Engineer: Which surface of the target does this binder cover?

Analyst: A face built mostly from a charged loop and a neighbouring strand. The loop brings K36, R39, D41, G42, E43, I44, E45 and R47; beside it lie R53, G55, Q56 and R57, with L66 close by. VH sits over D41, G42, G55 and R57, VL sits over K36, I44, E45, R47 and R53, and both chains reach E43. The target is an RNA-binding protein from the Terrabacteria group, and the chain shown may be one domain of it.

Engineer: Here are the sequences, with residues counted straight along each chain.

Target: MINFKLETEYIELNKLLKVTQICSSGGIANHLITDKLVRVDGEIETRKRCKIRSGQRVTYKNKSILVE
Starting binder: VH: EVQLVESGGGLVQPGGSLRLSCAASGLTDDLFAERWVRQAPGKGLEWVSLIRPLGTTYYADSVKGRFIISRHNSKNILYLQMNSLRAEDTAVYFCARPLDDGNSLVWGQGTAVTVSA VL: DIQLTQSPSFLSASVGDRVTITCRASQGIDSQLAWYQQKPGRAPKLLIYAADSLQSGVPSRFSGSGSGTVFTLTISSLQPEDFATYYCQQKDDGTWTFGQGTKLEIK

The two are predicted to dock like this:
């Protein structure tokens, strides 16, 4: 479980994956998202720049980010 | 096997209240978004409410201010408190939630609510 | 608000037919569209998610396509058990919107 504290209204999904070090680059993050490997609140999300807000949970394989 | 069972439906007069429950079994401890969806007799599916993992709630305009979604995390129970009921709230109410296995979505079998004088 | 419109609203077809149902969104939704099957007296069953991904356990005769504003569900060879109502559904910021449904009858 990764806890990520959001200081703004939202963060884009691809940036969230990079800043939490699930991905080493934005290009890898984009690829994971468009390949239907990333879930937001339990549902597959394919929009690379999906806005993630406080209170949401992002998952990839067995890794989880709780956005606070 | 994850199963969702709704309860609490019944017959109620306009202006009355009901509390629906959705009990989950076979779940992990992980929290995901949970929803209520309803279907009036002979009509299509209508989303009603959402609760996000950390408790933020959203409602369809048709129920906002009258319905309250909540949950008891330690008992894996989702609730829908329905107040100021109207005839147009007559429907079968389903709960729905995603599973941990990636792409699966589980629905309960529904509980019927009839609002009639 | 995003509106989803299905066509046709009612469809009658024979076993073995290829059937196509269309869902049009009032604005772009990328690939964030799902298809559900619902039989009378039962809960909806997810068939297709993310426009074209087949849900586990769903027969391969079901397929989805489209992006942006126009999406299709195809049944390549209709079976008797496919008699049902079909709904498209999108999500936006956690909320769900359903199409009005397509009732499929088997001749």
């Amino acid at each position: 479980m990764i806890n990520f504290k959001l200081e703004t209204e939202y963060i884009e999904l691809n940036k969230l994956l990079k800043v939490t070090q699930i991905c080493s680059s934005g290009g890898i993050a984009n690829h994971l998202i468009t390949d239907k490997l990333v879930r937001v609140d339990g549902e597959i999300e394919t929009r690379k720049r999906c806005k993630i807000r406080s209170g949401q949970r992002v998952t990839y394989k067995n890794k989880s980010i709780l956005v606070e | 096997e994850v199963q969702l069972v709704e309860s609490g439906g019944g017959l109620v007069q306009p202006g009355g209240s009901l509390r629906l429950s959705c009990a989950a079994s076979g779940l992990t401890d992980d929290l995901f978004a949970e929803r209520w969806v309803r279907q009036a007799p002979g009509k299509g599916l209508e989303w009603v409410s959402l609760i996000r993992p950390l408790g933020t709630t959203y409602y369809a305009d048709s129920v906002k201010g009258r319905f309250i979604i909540s949950r008891h995390n330690s008992k894996n129970i989702l609730y829908l408190q329905m107040n100021s009921l109207r005839a147009e709230d007559t429907a079968v109410y389903f709960c729905a939630r995603p599973l941990d296995d990636g792409n699966s979505l589980v629905w309960g079998q529904g509980t019927a609510v009839t609002v009639s004088a | 608000d995003i509106q989803l419109t299905q066509s046709p609203s009612f469809l009658s077809a024979s076993v073995g037919d290829r059937v196509t149902i269309t869902c049009r969104a009032s604005q772009g939704i990328d690939s964030q569209l799902a298809w559900y099957q619902q039989k009378p007296g039962r809960a909806p069953k997810l068939l297709i998610y993310a426009a074209d991904s087949l849900q586990s356990g769903v027969p391969s005769r079901f397929s989805g396509s489209g992006s942006g504003t126009v999406f299709t569900l195809t049944i390549s060879s209709l079976q008797p058990e496919d008699f049902a109502t079909y709904y498209c559904q999108q999500k936006d910021d956690g909320t769900w919107t359903f199409g009005q449904g397509t009732k499929l009858e088997i001749k």

Analyst: One caution covers everything below: the structures and the verdicts on binding are all computed, and nobody has measured any of them. Each trial is compared with the template, the best design so far.

Engineer: The first trial pairs VH E34M, in CDR-H1, with VL W96R, in CDR-L3. Do they favour binding or disfavour it?

Analyst: They favour it, by prediction, and both enter the template. VH 34 has no steady target contact before or after. At VL 96, tryptophan lies against E43 and hydrogen-bonds to it; arginine forms a salt bridge with it instead. Opposite charge probably suits this acidic residue better than an aromatic ring, though the trial doesn't separate the two substitutions.

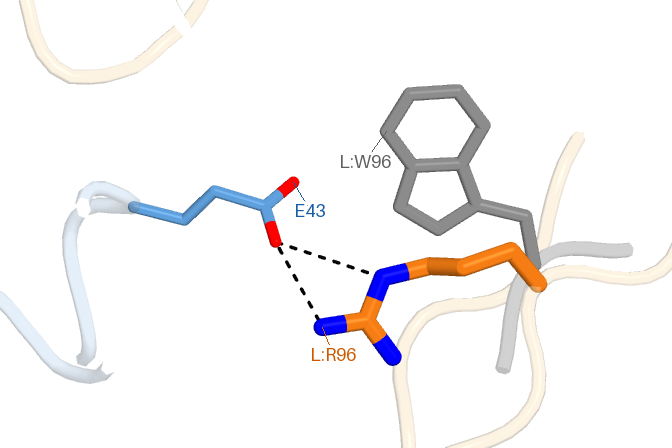
VL W96R beside target residue E43, with the old side chain in gray, the new one in orange and the target's residues in blue. Each close-up shows one of several predicted models, with close polar atoms joined by dashes; some don't hold up in repeat predictions, and the text doesn't count them.

Engineer: Next, VH G102P in CDR-H3 with VL Q32N in CDR-L1. True or false: the binder no longer binds the target as well as the template?

Analyst: True; it is predicted to bind far less well, so the template stands. G102 pairs backbone to backbone with I44, while P102 only grazes R39. Q32 lies on R47, and the shorter N32 just brushes E45 and R47. VH also loses backbone bonds at D41 and G55. Proline has no backbone NH to offer, a likely handicap here, but the blame can't be divided between the two.

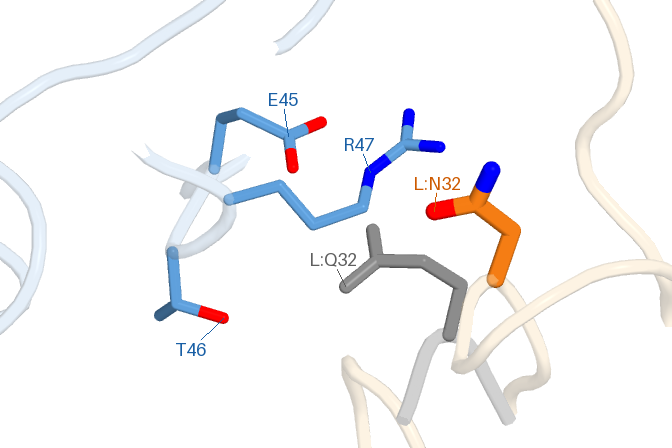
VL Q32N near target residues E45, T46 and R47.

Engineer: VH P98G, also in CDR-H3. Is it an improvement or a regression over the template?

Analyst: A regression, in the model's estimate, and it is not kept. P98 rests on G42 and E43; G98 holds neither. VL Q32 picks up hydrogen bonds to E45 and T46, but VH loses its backbone bonds to D41 and G55. Glycine, without a side chain, probably leaves this spot uncovered.

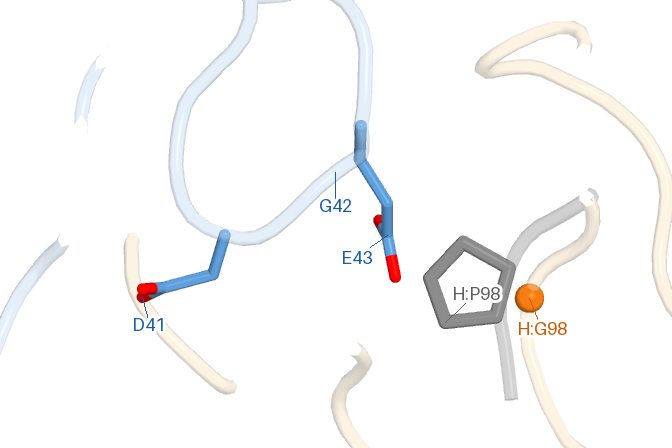
VH P98G near target residues D41, G42 and E43.

Engineer: VH P53H, in CDR-H2. Does it favour binding or disfavour it?

Analyst: It is expected to disfavour it, so P53 remains. Proline sits against D41, whereas histidine only skims G55 and R57. The same two VH backbone bonds disappear, and new VL Q32 bonds to E45 and T46 don't make up for them. The larger, polar ring seems to fit less well than compact proline.

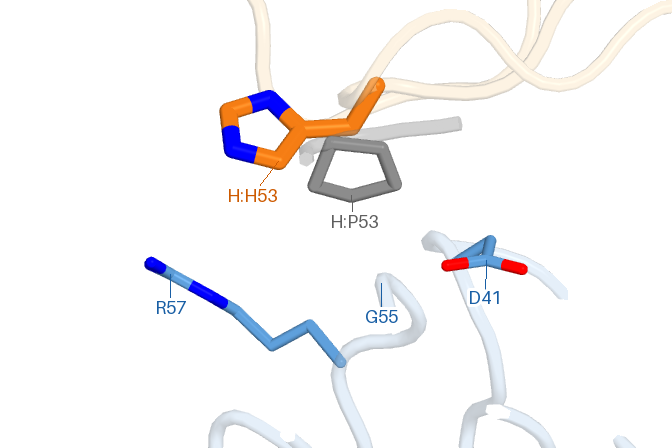
VH P53H near target residues D41, G55 and R57.

Engineer: VH F32Y, in CDR-H1, together with VL S53G, in CDR-L2. True or false: this binder no longer matches the template?

Analyst: True; the prediction is weaker binding, and neither is carried forward. Y32 still lies on G42, as F32 does. S53 hydrogen-bonds to K36, and G53 hardly meets it. Losing that polar side chain may be what hurts, but the two substitutions arrive together, so this stays open.

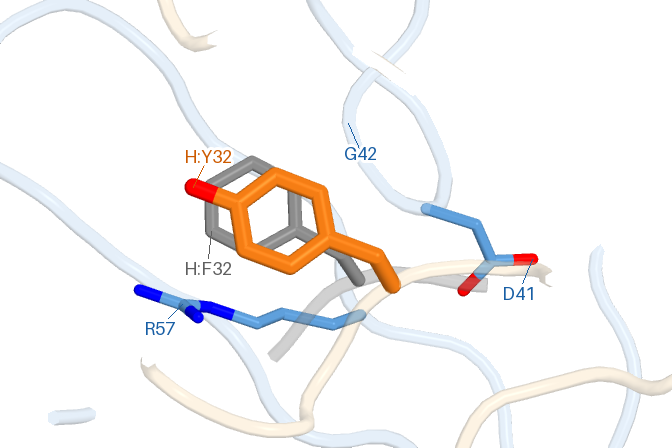
VH F32Y near target residues D41, G42 and R57.

Engineer: VH R52T, in CDR-H2. Improvement or regression?

Analyst: A large improvement, as predicted, and T52 joins the template. R52 makes a salt bridge with D41 and both touches and hydrogen-bonds Q56. T52 gives all that up; its side chain bonds to the backbone of G55, and neighbouring P53 now also reaches R57. The smaller side chain may let the loop sit better, but the contacts alone don't account for so large a gain.

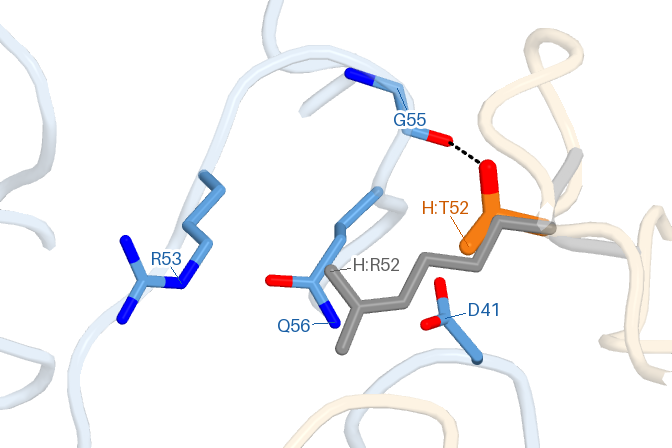
VH R52T near target residues D41, R53, G55 and Q56.

Engineer: VH D101E, in CDR-H3. Does it favour binding or disfavour it?

Analyst: It favours it, according to the model, and E101 is adopted. Neither acid does more than graze R39. The change shows next door: the N103 side chain now hydrogen-bonds to the backbone of I44 and rests on that residue, while G102's backbone bond moves from I44 to R39. The benefit is probably indirect, through the rearranged loop.

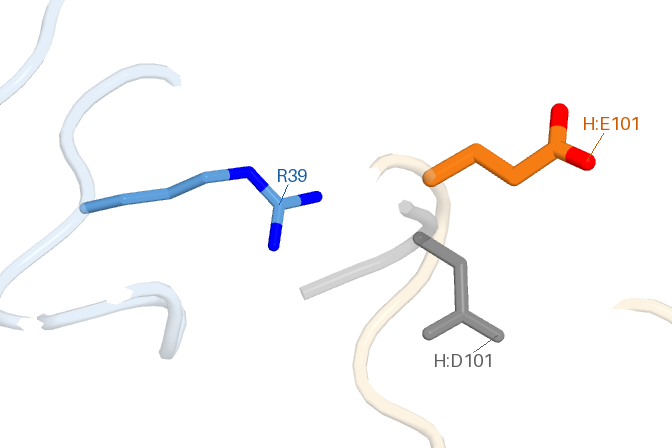
VH D101E near target residue R39.

Engineer: VL K91R, in CDR-L3. True or false: the binder no longer binds as well as the template?

Analyst: True; it is modelled as the weaker binder, and K91 stays. Lysine forms a salt bridge with E45, though it also sits near the like-charged R47. Arginine pairs with E43 instead. D92 gains a salt bridge with R47, but D93 loses its own with R53. Both side chains are positive, so charge alone is not enough; the difference in size and shape probably matters.

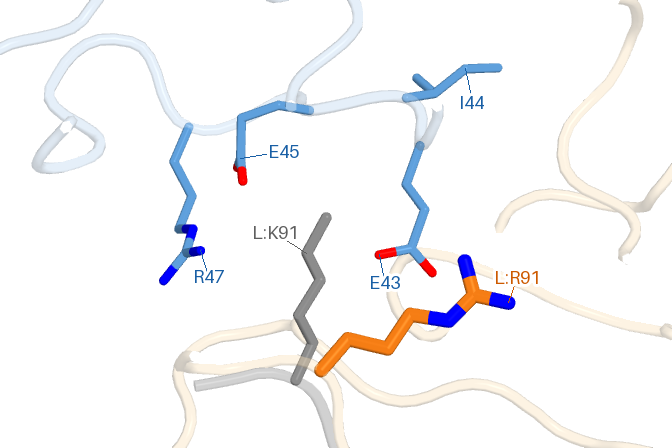
VL K91R near target residues E43, I44, E45 and R47.

Engineer: VL Y49F, a framework position. Improvement or regression?

Analyst: Neither; it is predicted to perform on par, and the template is unchanged. Both rings lie over K36 and I44. The aromatic face appears to do the work, with the tyrosine hydroxyl dispensable.

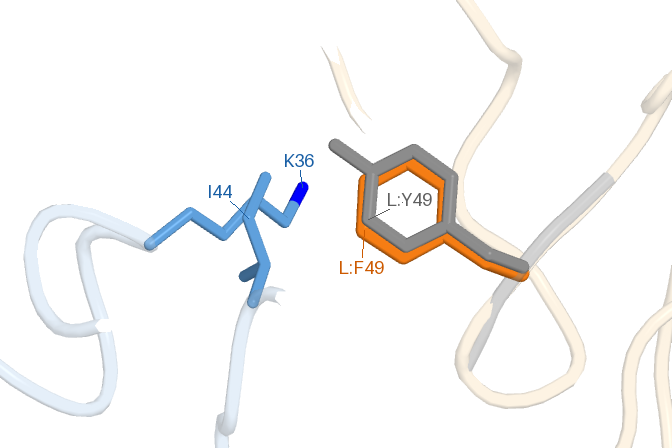
VL Y49F near target residues K36 and I44.

Engineer: VH F32R along with VH E101D, which puts the original aspartate back. Do they favour binding or disfavour it?

Analyst: Neither, it seems; predicted binding is about the same, and the template keeps F32 and E101. R32 still covers G42. With D101, N103 loses its hold on I44, while G102 pairs with I44 through its backbone again and P98 regains E43. Those shifts may cancel out, but the effects of the two substitutions can't be told apart.

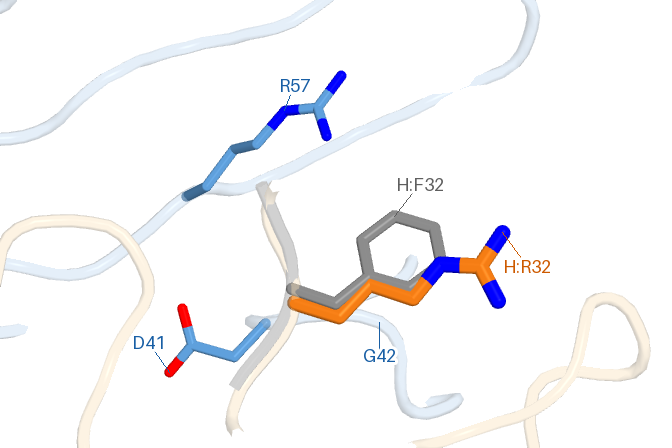
VH F32R near target residues D41, G42 and R57.

Engineer: VL R96L. True or false: the binder no longer binds as well as the template?

Analyst: True; the predicted loss is large, and R96 stays. Arginine's salt bridge with E43 goes, and L96 finds no steady partner. Further off, VH D29 loses its salt bridge with R57 and VL Y49 its contact with K36. An uncharged side chain cannot answer the charge on E43, which is the likeliest reason.

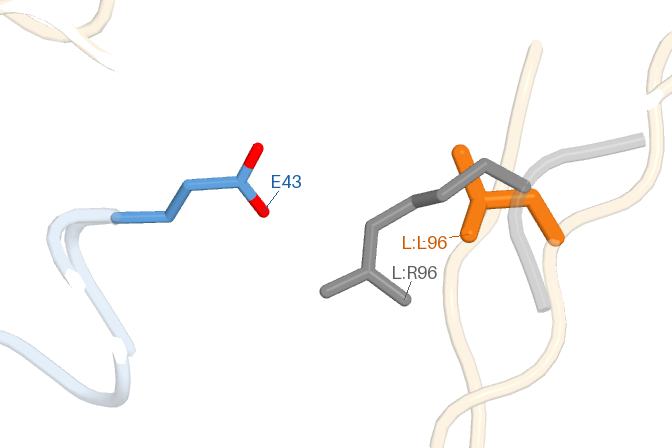
VL R96L near target residue E43.

Engineer: VH F32Y again, this time alone. Improvement or regression?

Analyst: Neither; the model puts it level with the template, which stays as it is. Tyrosine covers G42 just as phenylalanine does. The salt bridge between VH D29 and R57 drops out without a visible penalty. Glycine offers no side chain to be matched, so either ring probably serves.

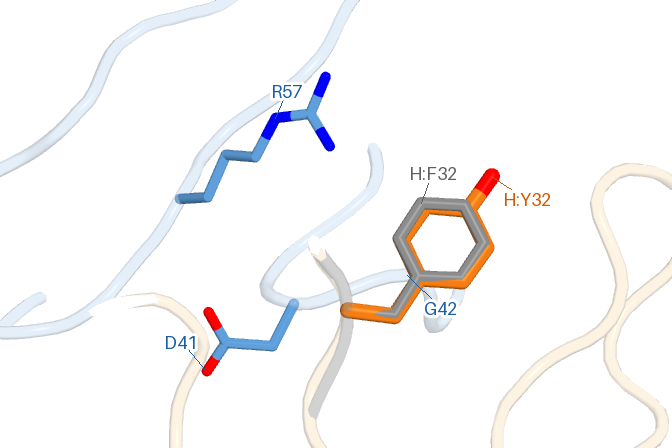
VH F32Y near target residues D41, G42 and R57.

Engineer: VH F32S with VH N103Q. Do they favour binding or disfavour it?

Analyst: Neither, on the predictions, and nothing is carried forward. S32 only brushes D41 and G42, so F32's cover is mostly lost. Q103 keeps the side-chain hydrogen bond to the backbone of I44 and touches E43 as well as I44. The longer amide may offset the smaller residue at 32, but the pair hides any separate effects.

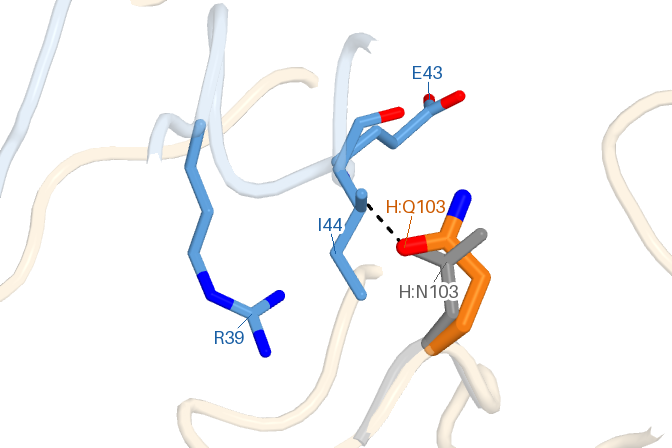
VH N103Q near target residues R39, E43 and I44.

Engineer: VH A33K, in CDR-H1. True or false: the binder no longer binds as well as the template?

Analyst: True; it is expected to bind far less well, and A33 stays. Alanine lies on D41 and pairs with it backbone to backbone. Lysine still touches D41 but loses that pairing, and the whole binder shifts. L31 lets go of R57, and T52 of G55. Opposite charge doesn't rescue it; the long side chain is probably too big for this tight spot.

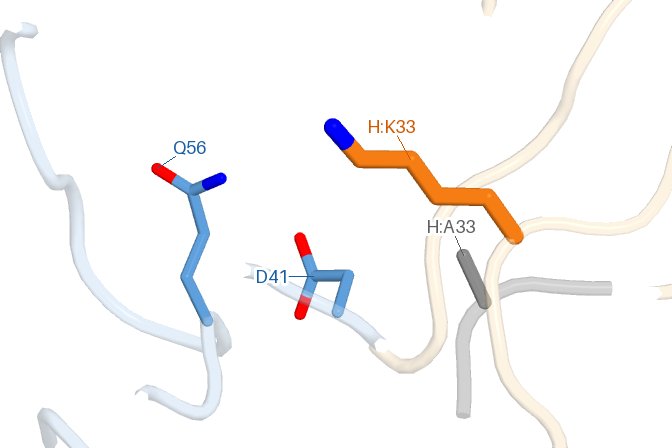
VH A33K near target residues D41 and Q56.

Engineer: VL Q32R, in CDR-L1. Improvement or regression?

Analyst: A regression, by prediction, so Q32 is retained. Glutamine rests on R47; arginine places a second positive charge near it. New salt bridges, D30 with R47 and K91 with E43, don't make up the difference. Repulsion between like charges is the plausible cause.

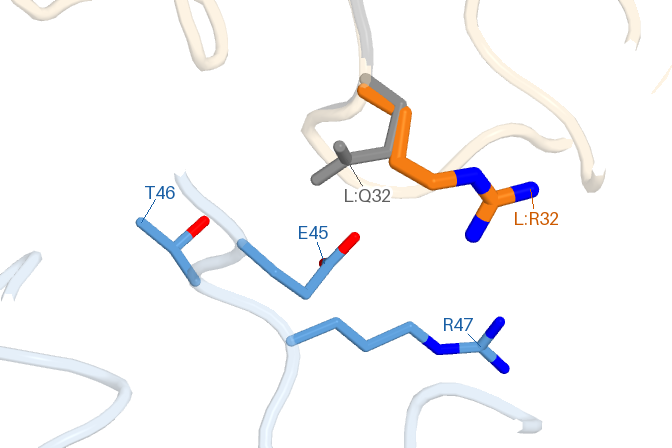
VL Q32R near target residues E45, T46 and R47.

Engineer: VL Y49D. Does it favour binding or disfavour it?

Analyst: It disfavours it strongly, in the model's view, and Y49 stays. The ring covers K36 and I44; D49 only grazes I44. K91 also loses its salt bridge with E45, and D93 its packing against R53. A small acid probably can't replace an aromatic ring over greasy I44, even with K36 nearby.

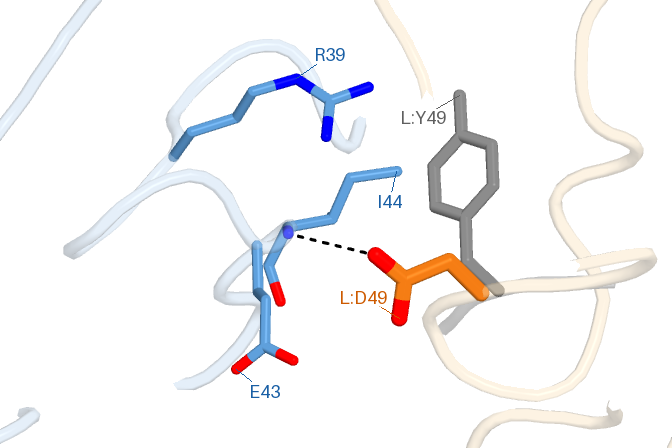
VL Y49D near target residues R39, E43 and I44, with the old binder laid onto the new pose.

Engineer: VL D30N, in CDR-L1. True or false: the binder no longer binds as well as the template?

Analyst: False; it is predicted to bind just as well, though no better, so D30 stays. Aspartate merely grazes R47, and asparagine has no steady contact. Removing a charge that does so little probably costs little.

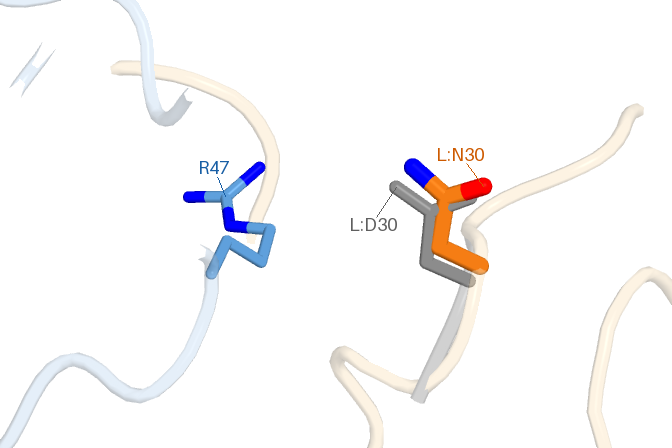
VL D30N near target residue R47.

Engineer: Which design finishes as the best?

Analyst: The template from the D101E trial, with VH E34M, R52T and D101E and VL W96R. It is predicted to bind far better than the start.

Final binder: VH: EVQLVESGGGLVQPGGSLRLSCAASGLTDDLFAMRWVRQAPGKGLEWVSLITPLGTTYYADSVKGRFIISRHNSKNILYLQMNSLRAEDTAVYFCARPLDEGNSLVWGQGTAVTVSA VL: DIQLTQSPSFLSASVGDRVTITCRASQGIDSQLAWYQQKPGRAPKLLIYAADSLQSGVPSRFSGSGSGTVFTLTISSLQPEDFATYYCQQKDDGTRTFGQGTKLEIK

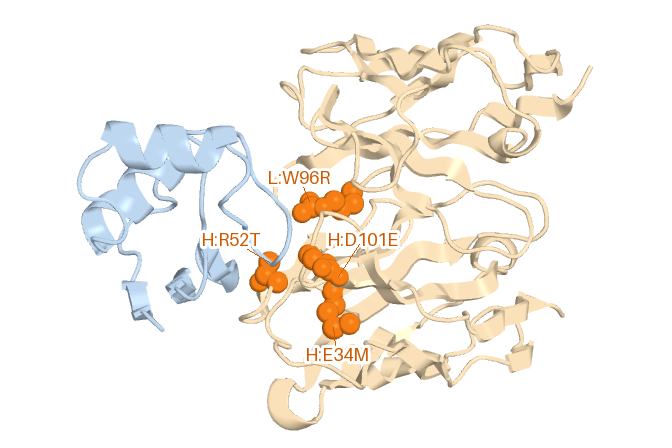
The whole final complex, with the target in pale blue, the binder in pale orange and the side chains that differ from the start as orange spheres.

Engineer: So what does this target want from a binder?

Analyst: The predictions favor a positive side chain at VL 96 to meet E43: arginine does well there, and leucine costs a lot. VL 49 wants an aromatic ring over K36 and I44, either tyrosine or phenylalanine, and not an acid. VL 91 prefers lysine to arginine, and VL 32 favors neutral glutamine over arginine beside R47.

On VH, keep position 33 small beside D41, and use threonine rather than arginine at 52. Proline suits 53 and 98, where histidine and glycine respectively do worse.

Some lessons stay tentative. Glycine at VH 102 and serine at VL 53 look worth keeping, but each was replaced only alongside another substitution. Glutamate at VH 101 helps when tested alone, yet restoring aspartate together with F32R costs nothing visible. VH 32 seems tolerant, and VL 30 accepts asparagine.

Above all, avoid bulk where the backbones pair, avoid positive charge crowding R47, and don't assume that an opposite charge is enough: A33K and Y49D both put one near a charged target residue, and both are predicted to bind far less well.